The target is the plasmid stabilization protein ParE: MLRLSRAARADLQQVYLQGLELFGSCQADDYIEGLFAKLDLLADFPRLGAARPELSADAHVIFYKSHAILYRIDDADVFVRRIRHALEDWQSDATGVGSSDERSEP

The starting binder is a nanobody (VHH): DVQLVESGGGLVQAGGSLRLSCAASGFTLSNYAMYWGRQAPGKGREWVSGIFPRYGFNAYASSVKGRFTISRDNAKNTLYLQMNNLKPEDTALYYCARSLYGPRVEGDFDYWGQGTQVTVSS

In silico complex, binder last:
């Protein structure tokens, strides 16, 4: 039902290791388990996240605390592409997000 | 009672390999996040690697990534740490632990058992 890309698996490790370094194992474990619970929910309800066609035609995004889960829906399956810290590009004012995704650059 | 018993340590030359075991009793190991830690003389405890029950997720400290592999055998209720390309700085008492975060009605875990000594000589 839900699959993680190689990049998303690497992102998960970075999330955990950063949490471990900054806050210790108890908080890192709690954070990663909550993120897993969000992924479980997403597997059951793929359209829970917002469609973001400005990023790509099939892009969807849902947040868990300070991380964005970028994914697409393949038939009945959820394919998680990235799990990224909330980026300024996601939080940019309206000038940057939709326009750049509609244009091809050479 | 929850018990964790580590074994498989020993003396090995740099570049060598060892496989550590952690036999668990009193709980089903596959239901919990489990990890290996180590403590070198005069240093604090260091998290080494963890294995999580969901999504096939494993993680490694940067100092051991690519050299150590965590795994488990659910039938034997046993956690493993395969250590390859060992270095003198890997010398430590190694212990396994059950994560404090787990199912709501489960008890807490002891952070380690007695541990198993790994000594890497140059």
């Amino acid at each position: 039902m839900l699959r993680l890309s190689r990049a998303a698996r690497a992102d998960l490790q970075q999330v955990y290791l950063q949490g471990l370094e900054l806050f210790g194992s108890c908080q890192a474990d709690d954070y990663i388990e909550g993120l897993f619970a969000k992924l479980d929910l997403l597997a059951d309800f793929p359209r829970l996240g917002a469609a973001r066609p400005e990023l790509s035609a099939d892009a969807h995004v849902i947040f868990y605390k300070s991380h964005a889960i970028l994914y697409r829906i393949d038939d009945a399956d959820v394919f998680v592409r990235r799990i990224r810290h909330a980026l300024e590009d996601w939080q940019s004012d309206a000038t940057g997000v939709g326009s750049s995704d509609e244009r091809s650059e050479p | 009672d929850v018990q964790l018993v580590e074994s498989g340590g020993g003396l090995v030359q740099a570049g060598g390999s060892l496989r550590l075991s952690c036999a668990a009793s009193g709980f089903t190991l596959s239901n919990y996040a489990m990890y290996w830690g180590r403590q070198a003389p005069g240093k604090g405890r260091e998290w080494v690697s963890g294995i999580f029950p969901r999504y096939g997720f494993n993680a490694y400290a940067s100092s051991v990534k690519g050299r150590f592999t965590i795994s488990r055998d659910n039938a034997k209720n046993t956690l493993y740490l395969q250590m390859n390309n060992l270095k003198p700085e890997d010398t430590a008492l190694y212990y396994c632990a059950r994560s404090l975060y787990g199912p709501r009605v489960e008890g807490d875990f002891d952070y380690w058992g007695q541990g198993t000594q790994v000594t890497v000589s140059s």

The site on ParE is mostly helical. It offers nonpolar and aromatic side chains (L12, Y16, L17, L20, I32, F36 and L39, with L2 and L4 from a strand) alongside the acidic D29, E33 and D40. The binder meets it with F52, R54, Y55 and F57 from CDR2 and S99 and Y101 from CDR3, while framework W47 rests on target Y16, L17 and L20. Numbering is sequential along each chain and follows no antibody scheme.

All structures and outcomes here are predictions from a model, and none has been checked by experiment. Each candidate is built on and compared with the template, the best design so far.

## Candidate 1

G56P and N58L replace CDR2 residues that only graze target R9 and Q13, respectively. The predicted effect on binding is strongly unfavorable. No reliable complex emerges, and the template stands. So little contact is at stake that the cause may be loop shape, since proline forbids many backbone conformations open to glycine.

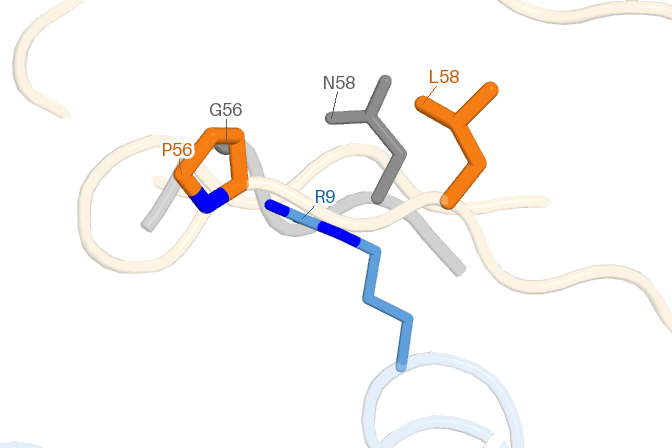
G56P and N58L near target R9, with old side chains gray, new ones orange and target residues blue. Throughout, dashed lines are the polar contacts of just the one model drawn; the discussion ignores those that don't recur across predictions.

## Candidate 2

F57I alters a ring lying against target L12, Q13, Y16, I32 and F36, and L100Y a CDR3 residue that brushes target C26. Should both be made, recognition is expected to deteriorate sharply. The binder cannot be placed with confidence. Isoleucine, though hydrophobic, may not cover the broad surface that the ring spans.

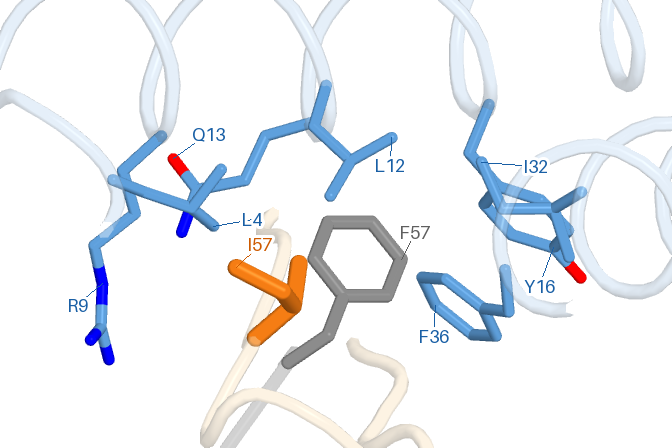
F57I among target L4, R9, L12, Q13, Y16, I32 and F36.

## Candidate 3

Y55R comes with Y101L. Binder Y55 sits against target L2, L4, F36, L39 and D40, hydrogen-bonding to D40 and, through its backbone, to R9. Binder Y101 leans on target E33. As for this pair, the binder ends up with far worse predicted binding and no dependable placement. Arginine plausibly suits the leucine-rich patch poorly, though either lost ring could matter.

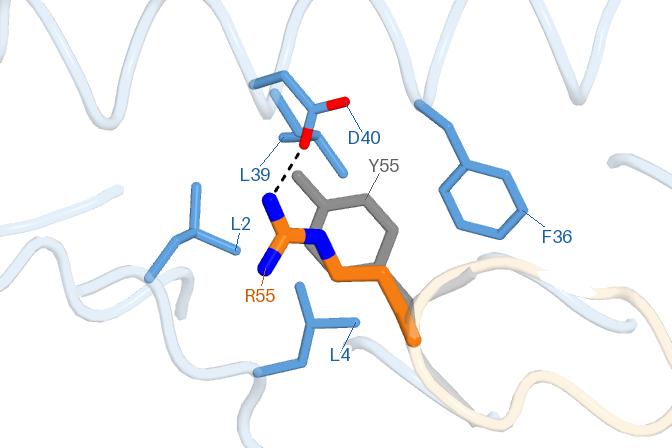
Y55R beside target L2, L4, F36, L39 and D40.

## Candidate 4

The binder is altered by F57I and S99G, removing the ring that reaches from target L12 to F36 and a serine hydrogen-bonded to target D29. Its modelled grip is thereby greatly loosened, leaving no convincing complex. F57I is shared with candidate 2, which casts suspicion on it without isolating it.

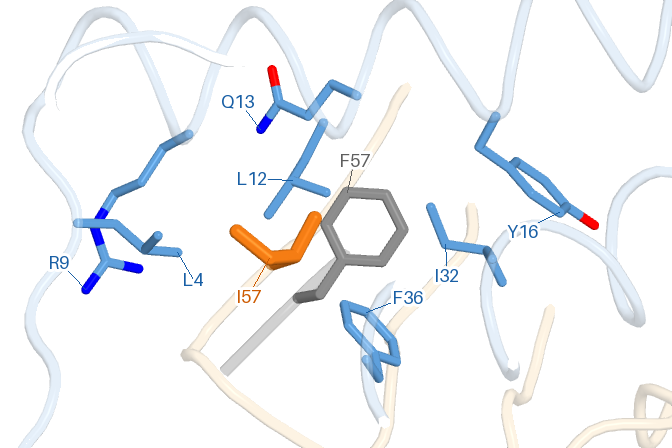
F57I with target residues including L12, Y16, I32 and F36.

## Candidate 5

F52W and F57W enlarge CDR2 rings that both contact target Y16, I32 and F36. On the matter of this pair, predicted binding suffers badly. The binder's position becomes uncertain, perhaps because two indoles crowd each other over the same patch.

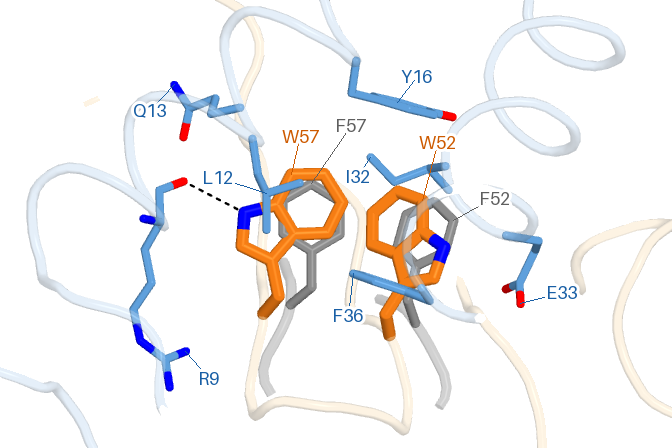
F57W and F52W with target residues including Y16, I32 and F36.

## Candidate 6

F52W, at the ring facing target Y16, I32 and F36, joins Y55R, at the tyrosine bonded to target D40. For ParE binding, the prediction is highly unfavorable. No trustworthy arrangement is found. Y55R recurs from candidate 3, consistent with a cost for putting charge on a largely nonpolar surface.

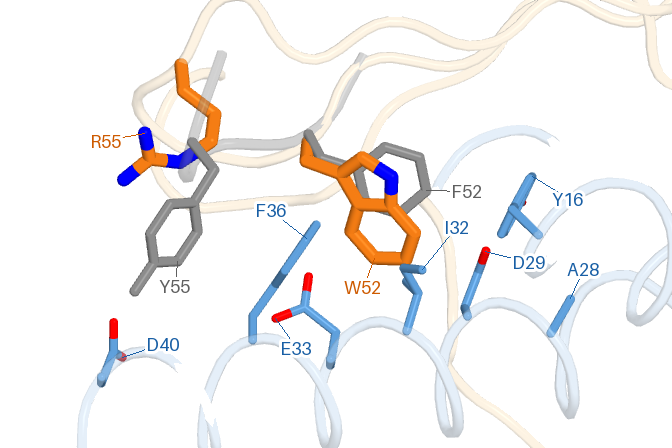
Y55R and F52W, laid onto the template's pose, near target Y16, I32, F36 and D40.

## Candidate 7

F52W is now paired with S99G. Binder F52 touches target Y16, I32 and F36, and S99 hydrogen-bonds to target D29. Should these substitutions be made, recognition is predicted to improve, and this candidate becomes the template.

W52 keeps the partners of the phenylalanine. G99 makes no lasting contact, but binder Y35 in CDR1 now hydrogen-bonds to target D29. Removing the serine may give the tyrosine access, or the larger ring may fit better. Both substitutions appeared earlier in poor candidates, which suggests that their companions there were the trouble.

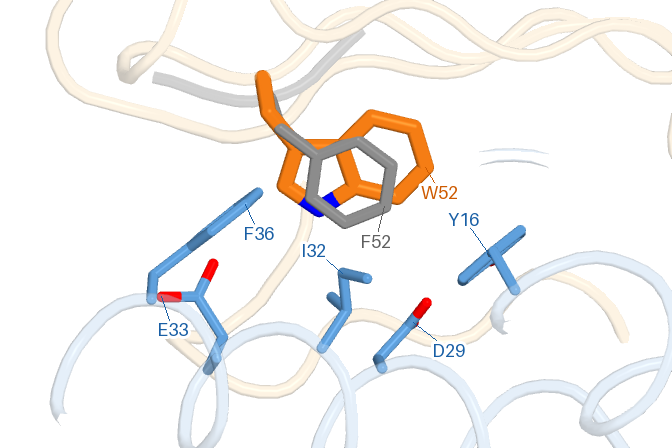
F52W beside target Y16, D29, I32, E33 and F36.

## Candidate 8

Y35V replaces the tyrosine newly bonded to target D29, and V105I a CDR3 residue with no persistent contact. As for these substitutions, the binder ends up binding worse in the model. Neither new side chain engages ParE. The likely cost is the hydrogen bond, for which valine has neither the reach nor the hydroxyl.

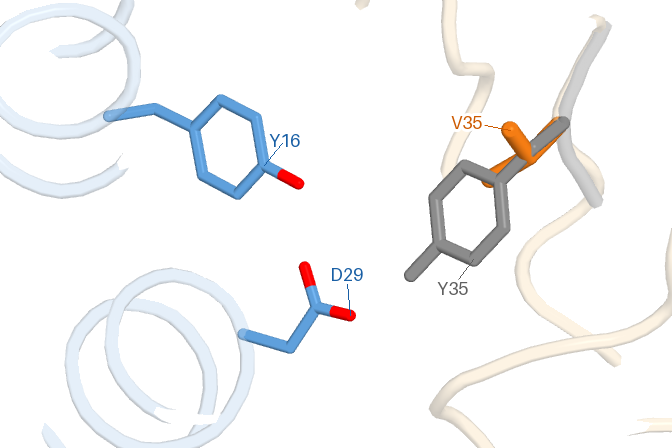
Y35V near target Y16 and D29.

## Candidate 9

The binder is altered by R54T and A59H. Its R54 lies on target F36 and forms a salt bridge with D40, while its A59 skims target Q13 and Y16. The predicted grip is much loosened, and no clear binding mode remains. Threonine cannot supply the charge, and histidine may be too bulky for the alanine's place.

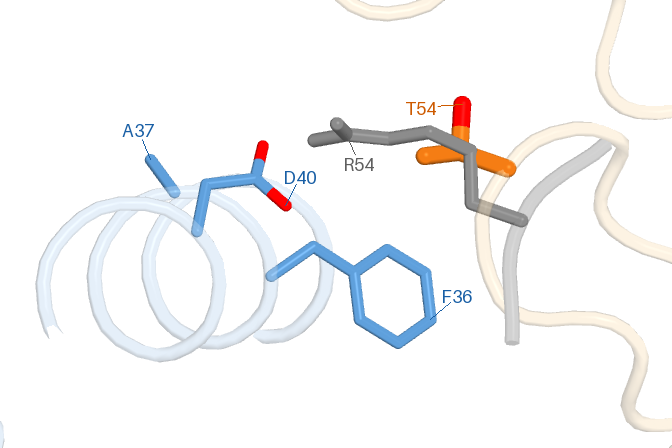
R54T, laid onto the template's pose, near target F36, A37 and D40.

## Candidate 10

Y55R returns with V105S. In this template Y55 touches target L2, F36 and L39 and bonds to R9 and D40, whereas binder V105 has no regular partner. Here, computed binding suffers severely, with no credible complex. Every candidate carrying Y55R has behaved this way, so positive charge near target D40 seems no replacement for the tyrosine's fit.

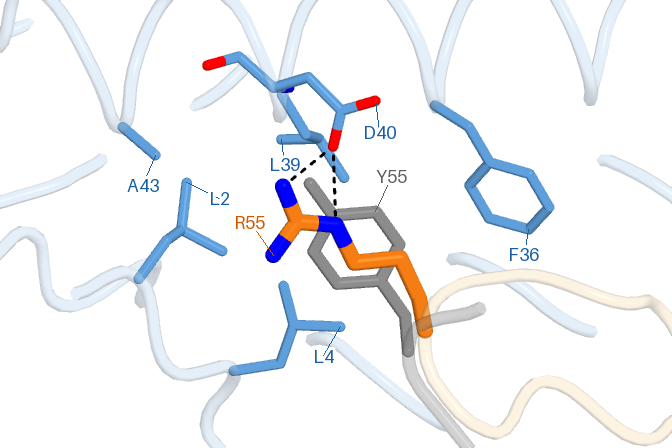
Y55R among target L2, L4, F36, L39, D40 and A43.

## Candidate 11

Y55W enlarges the same D40-bonded tyrosine, and G56W the glycine that lightly meets target R9. The predicted effect is unfavorable. W55 still covers target L2, F36 and L39 but loses the hydrogen bonds to R9 and D40, and W56 gains no real contact. An aromatic ring apparently does only part of the tyrosine's job.

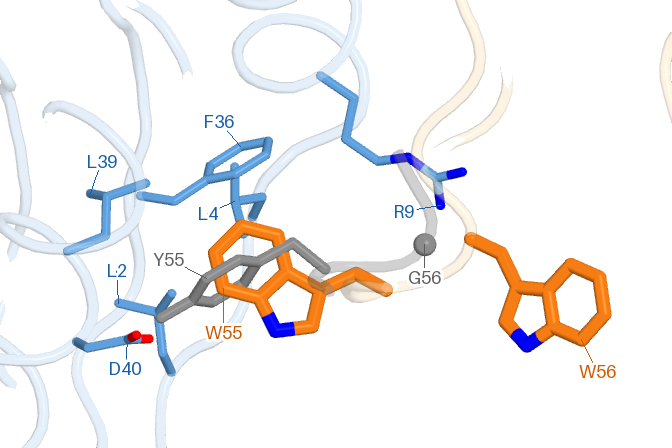
Y55W and G56W with target L2, L4, R9, F36, L39 and D40.

## Candidate 12

L100Y and R104K change CDR3 residues that hold no stable contact in the template. Should both be made, recognition is expected to improve greatly, and both pass into the new template.

Y100 settles against target S25, C26 and D29, with a backbone hydrogen bond to D29, and K104 forms a salt bridge with target E33. The effects spread: binder Y35 adds a hydrogen bond to target Y16 and contact with S25, while binder W52 gives up target F36 and bonds to D29. The gain plausibly comes from knitting all three CDRs around this aspartate, though neither substitution is isolated.

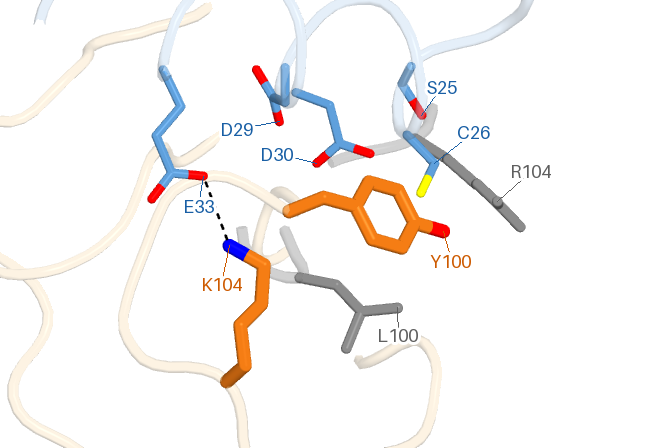
L100Y and R104K, with the old binder laid onto the new pose, near target S25, C26, D29, D30 and E33.

## Candidate 13

Y100L and Y101G remove adjacent rings. Y100 covers target S25, C26 and D29, and Y101 now lies along target D29, I32, E33 and F36, its backbone bonded to D29. As for this pair, predicted binding ends up far worse. Neither replacement holds on to ParE, and binder Y35 and W52 lose their recent gains. Renewed packing by W52 and a backbone bond from binder G56 to target R9 do not compensate. The tyrosines probably support their neighbors as well as covering the target.

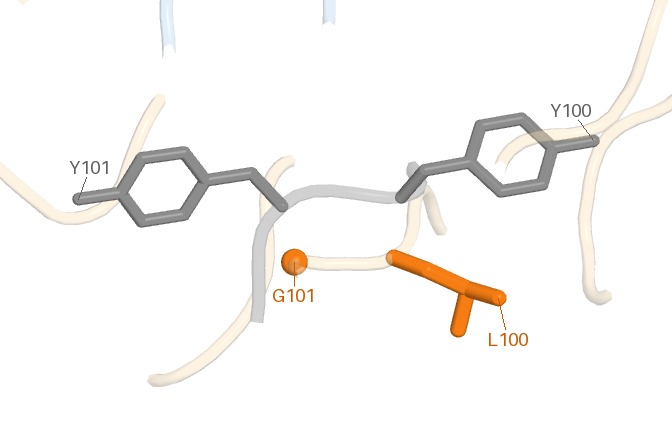
Y100L and Y101G, with the old binder laid onto the new pose.

## Candidate 14

The binder is altered by R54K and K104R, at the residues that form salt bridges with target D40 and E33, respectively. Its modelled grip is kept about as it was, and the template is retained. K54 preserves both the bridge and the contact with target F36, whereas R104 lets go of E33. That bridge thus seems dispensable, which points indirectly to Y100 as the main contributor in candidate 12.

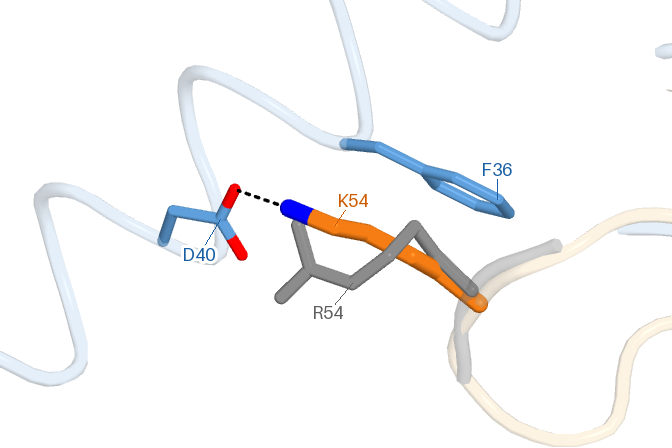
R54K beside target F36 and D40.

## Candidate 15

W52N removes the indole that rests on target Y16 and bonds to D29, and G99Y puts a ring where glycine just reaches D29. On the matter of these substitutions, predicted binding suffers heavily. The model yields no secure complex. Asparagine offers little packing surface, and tyrosine may crowd the network around the aspartate.

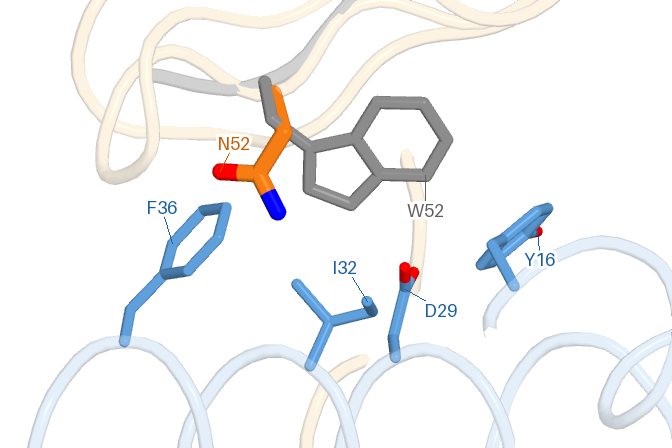
W52N, laid onto the template's pose, near target Y16, D29, I32 and F36.

## Candidate 16

W52Y changes the same indole at target Y16 and D29, and Y100V the ring over target S25, C26 and D29. The forecast for binding is very unfavorable, and the binder's placement is unresolved. Valine is probably too short at 100, and tyrosine at 52 may not reproduce the indole's hydrogen-bond geometry.

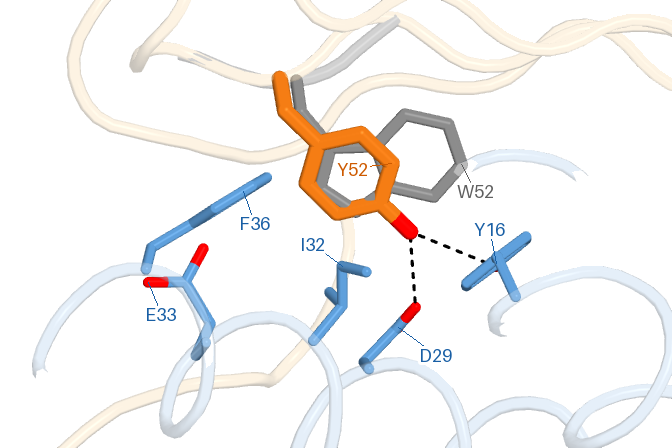
W52Y beside target Y16, D29, I32, E33 and F36.

## Candidate 17

Y35T replaces the tyrosine bonded to target Y16 and D29, and Y55I the one bonded to target R9 and D40. Should both be made, recognition is predicted to deteriorate steeply. No well-defined complex results. Threonine keeps a hydroxyl and isoleucine keeps nonpolar bulk, but presumably neither has the reach of tyrosine.

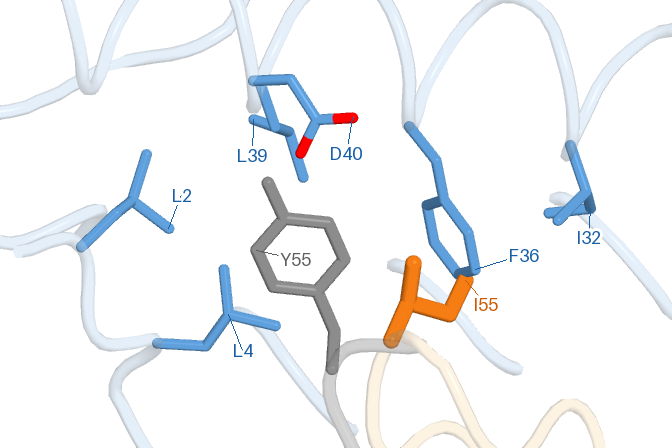
Y55I, laid onto the template's pose, near target L2, L4, I32, F36, L39 and D40.

## Candidate 18

Y55W and Y100M exchange the tyrosines lying on target L2, F36 and L39 and on target S25, C26 and D29, respectively. As for this combination, the binder ends up with much weaker computed binding. W55 packs in the same place and keeps the backbone bond to target R9, but no longer hydrogen-bonds to D40. M100 merely grazes target D29. Binder W52 loses its bond to D29, and binder Y35 and A59 their packing on target S25 and Q13. Nonpolar bulk alone appears insufficient at one or both positions.

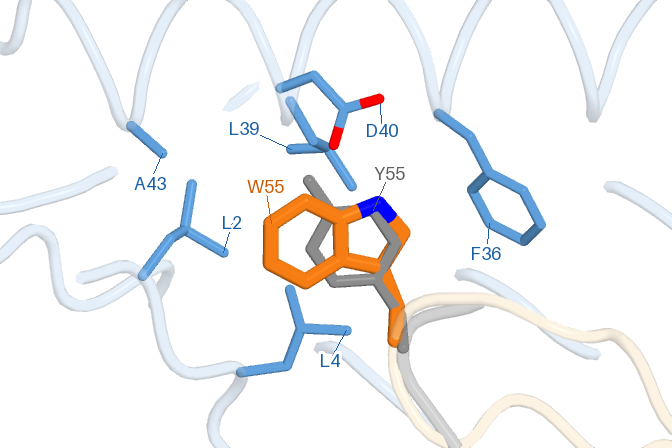
Y55W among target L2, L4, F36, L39, D40 and A43.

## Candidate 19

The binder is altered by Y35N and W52F, at residues that each contact target Y16 and hydrogen-bond to D29. Its predicted grip is thereby drastically loosened, and the model cannot settle on a complex. Phenylalanine lacks the indole's donor and asparagine is likely too short, so the aspartate may lose both partners.

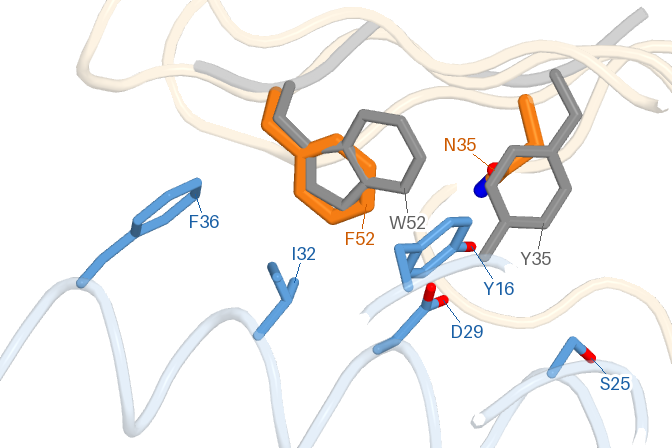
W52F and Y35N near target Y16, S25, D29, I32 and F36.

## The best design

Candidate 12 is the best overall. It carries F52W, S99G, L100Y and R104K, has a confidently modelled interface, and is predicted to bind far better than the start.

Its sequence is: DVQLVESGGGLVQAGGSLRLSCAASGFTLSNYAMYWGRQAPGKGREWVSGIWPRYGFNAYASSVKGRFTISRDNAKNTLYLQMNNLKPEDTALYYCARGYYGPKVEGDFDYWGQGTQVTVSS

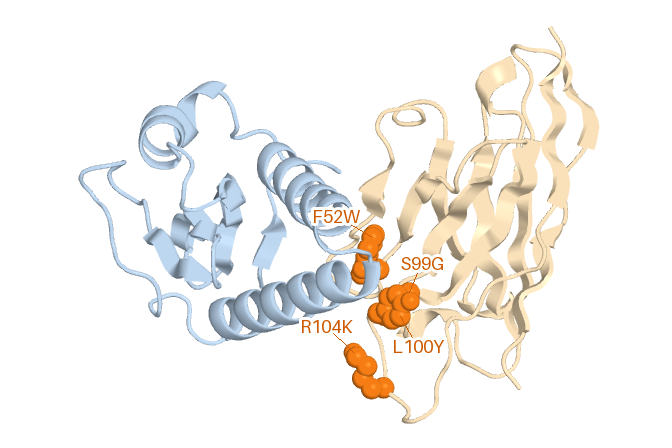
The whole final complex, with ParE pale blue, the binder pale orange and the side chains that differ from the start as orange spheres.

The predictions favor a binder that lays aromatic rings across ParE's nonpolar surface and offers hydrogen bonds to its aspartates. Binder W47 and F57 cover the region around target Y16, although W47 is never varied, and binder A59 and K65 meet target Q13. At target F36 and D40, the preference is for tyrosine at binder position 55, supplying both ring and hydroxyl, and for arginine or lysine at 54.

Around target D29, the favored binder residues are Y35, W52, Y100 and Y101, with glycine at 99. The bonds from 100 and 101 use the backbone, yet vanish in candidates lacking those rings, so the side chains probably position the loop. The salt bridge from binder K104 appears optional.

Because substitutions come in pairs, cautions about single positions remain inferences. The predictions disfavor charge or loss of the hydroxyl at 55, shorter side chains at 35, 52, 100 and 101, loss of charge at 54, isoleucine or tryptophan at 57, and rigid or bulky replacements for the glycines at 56 and 99.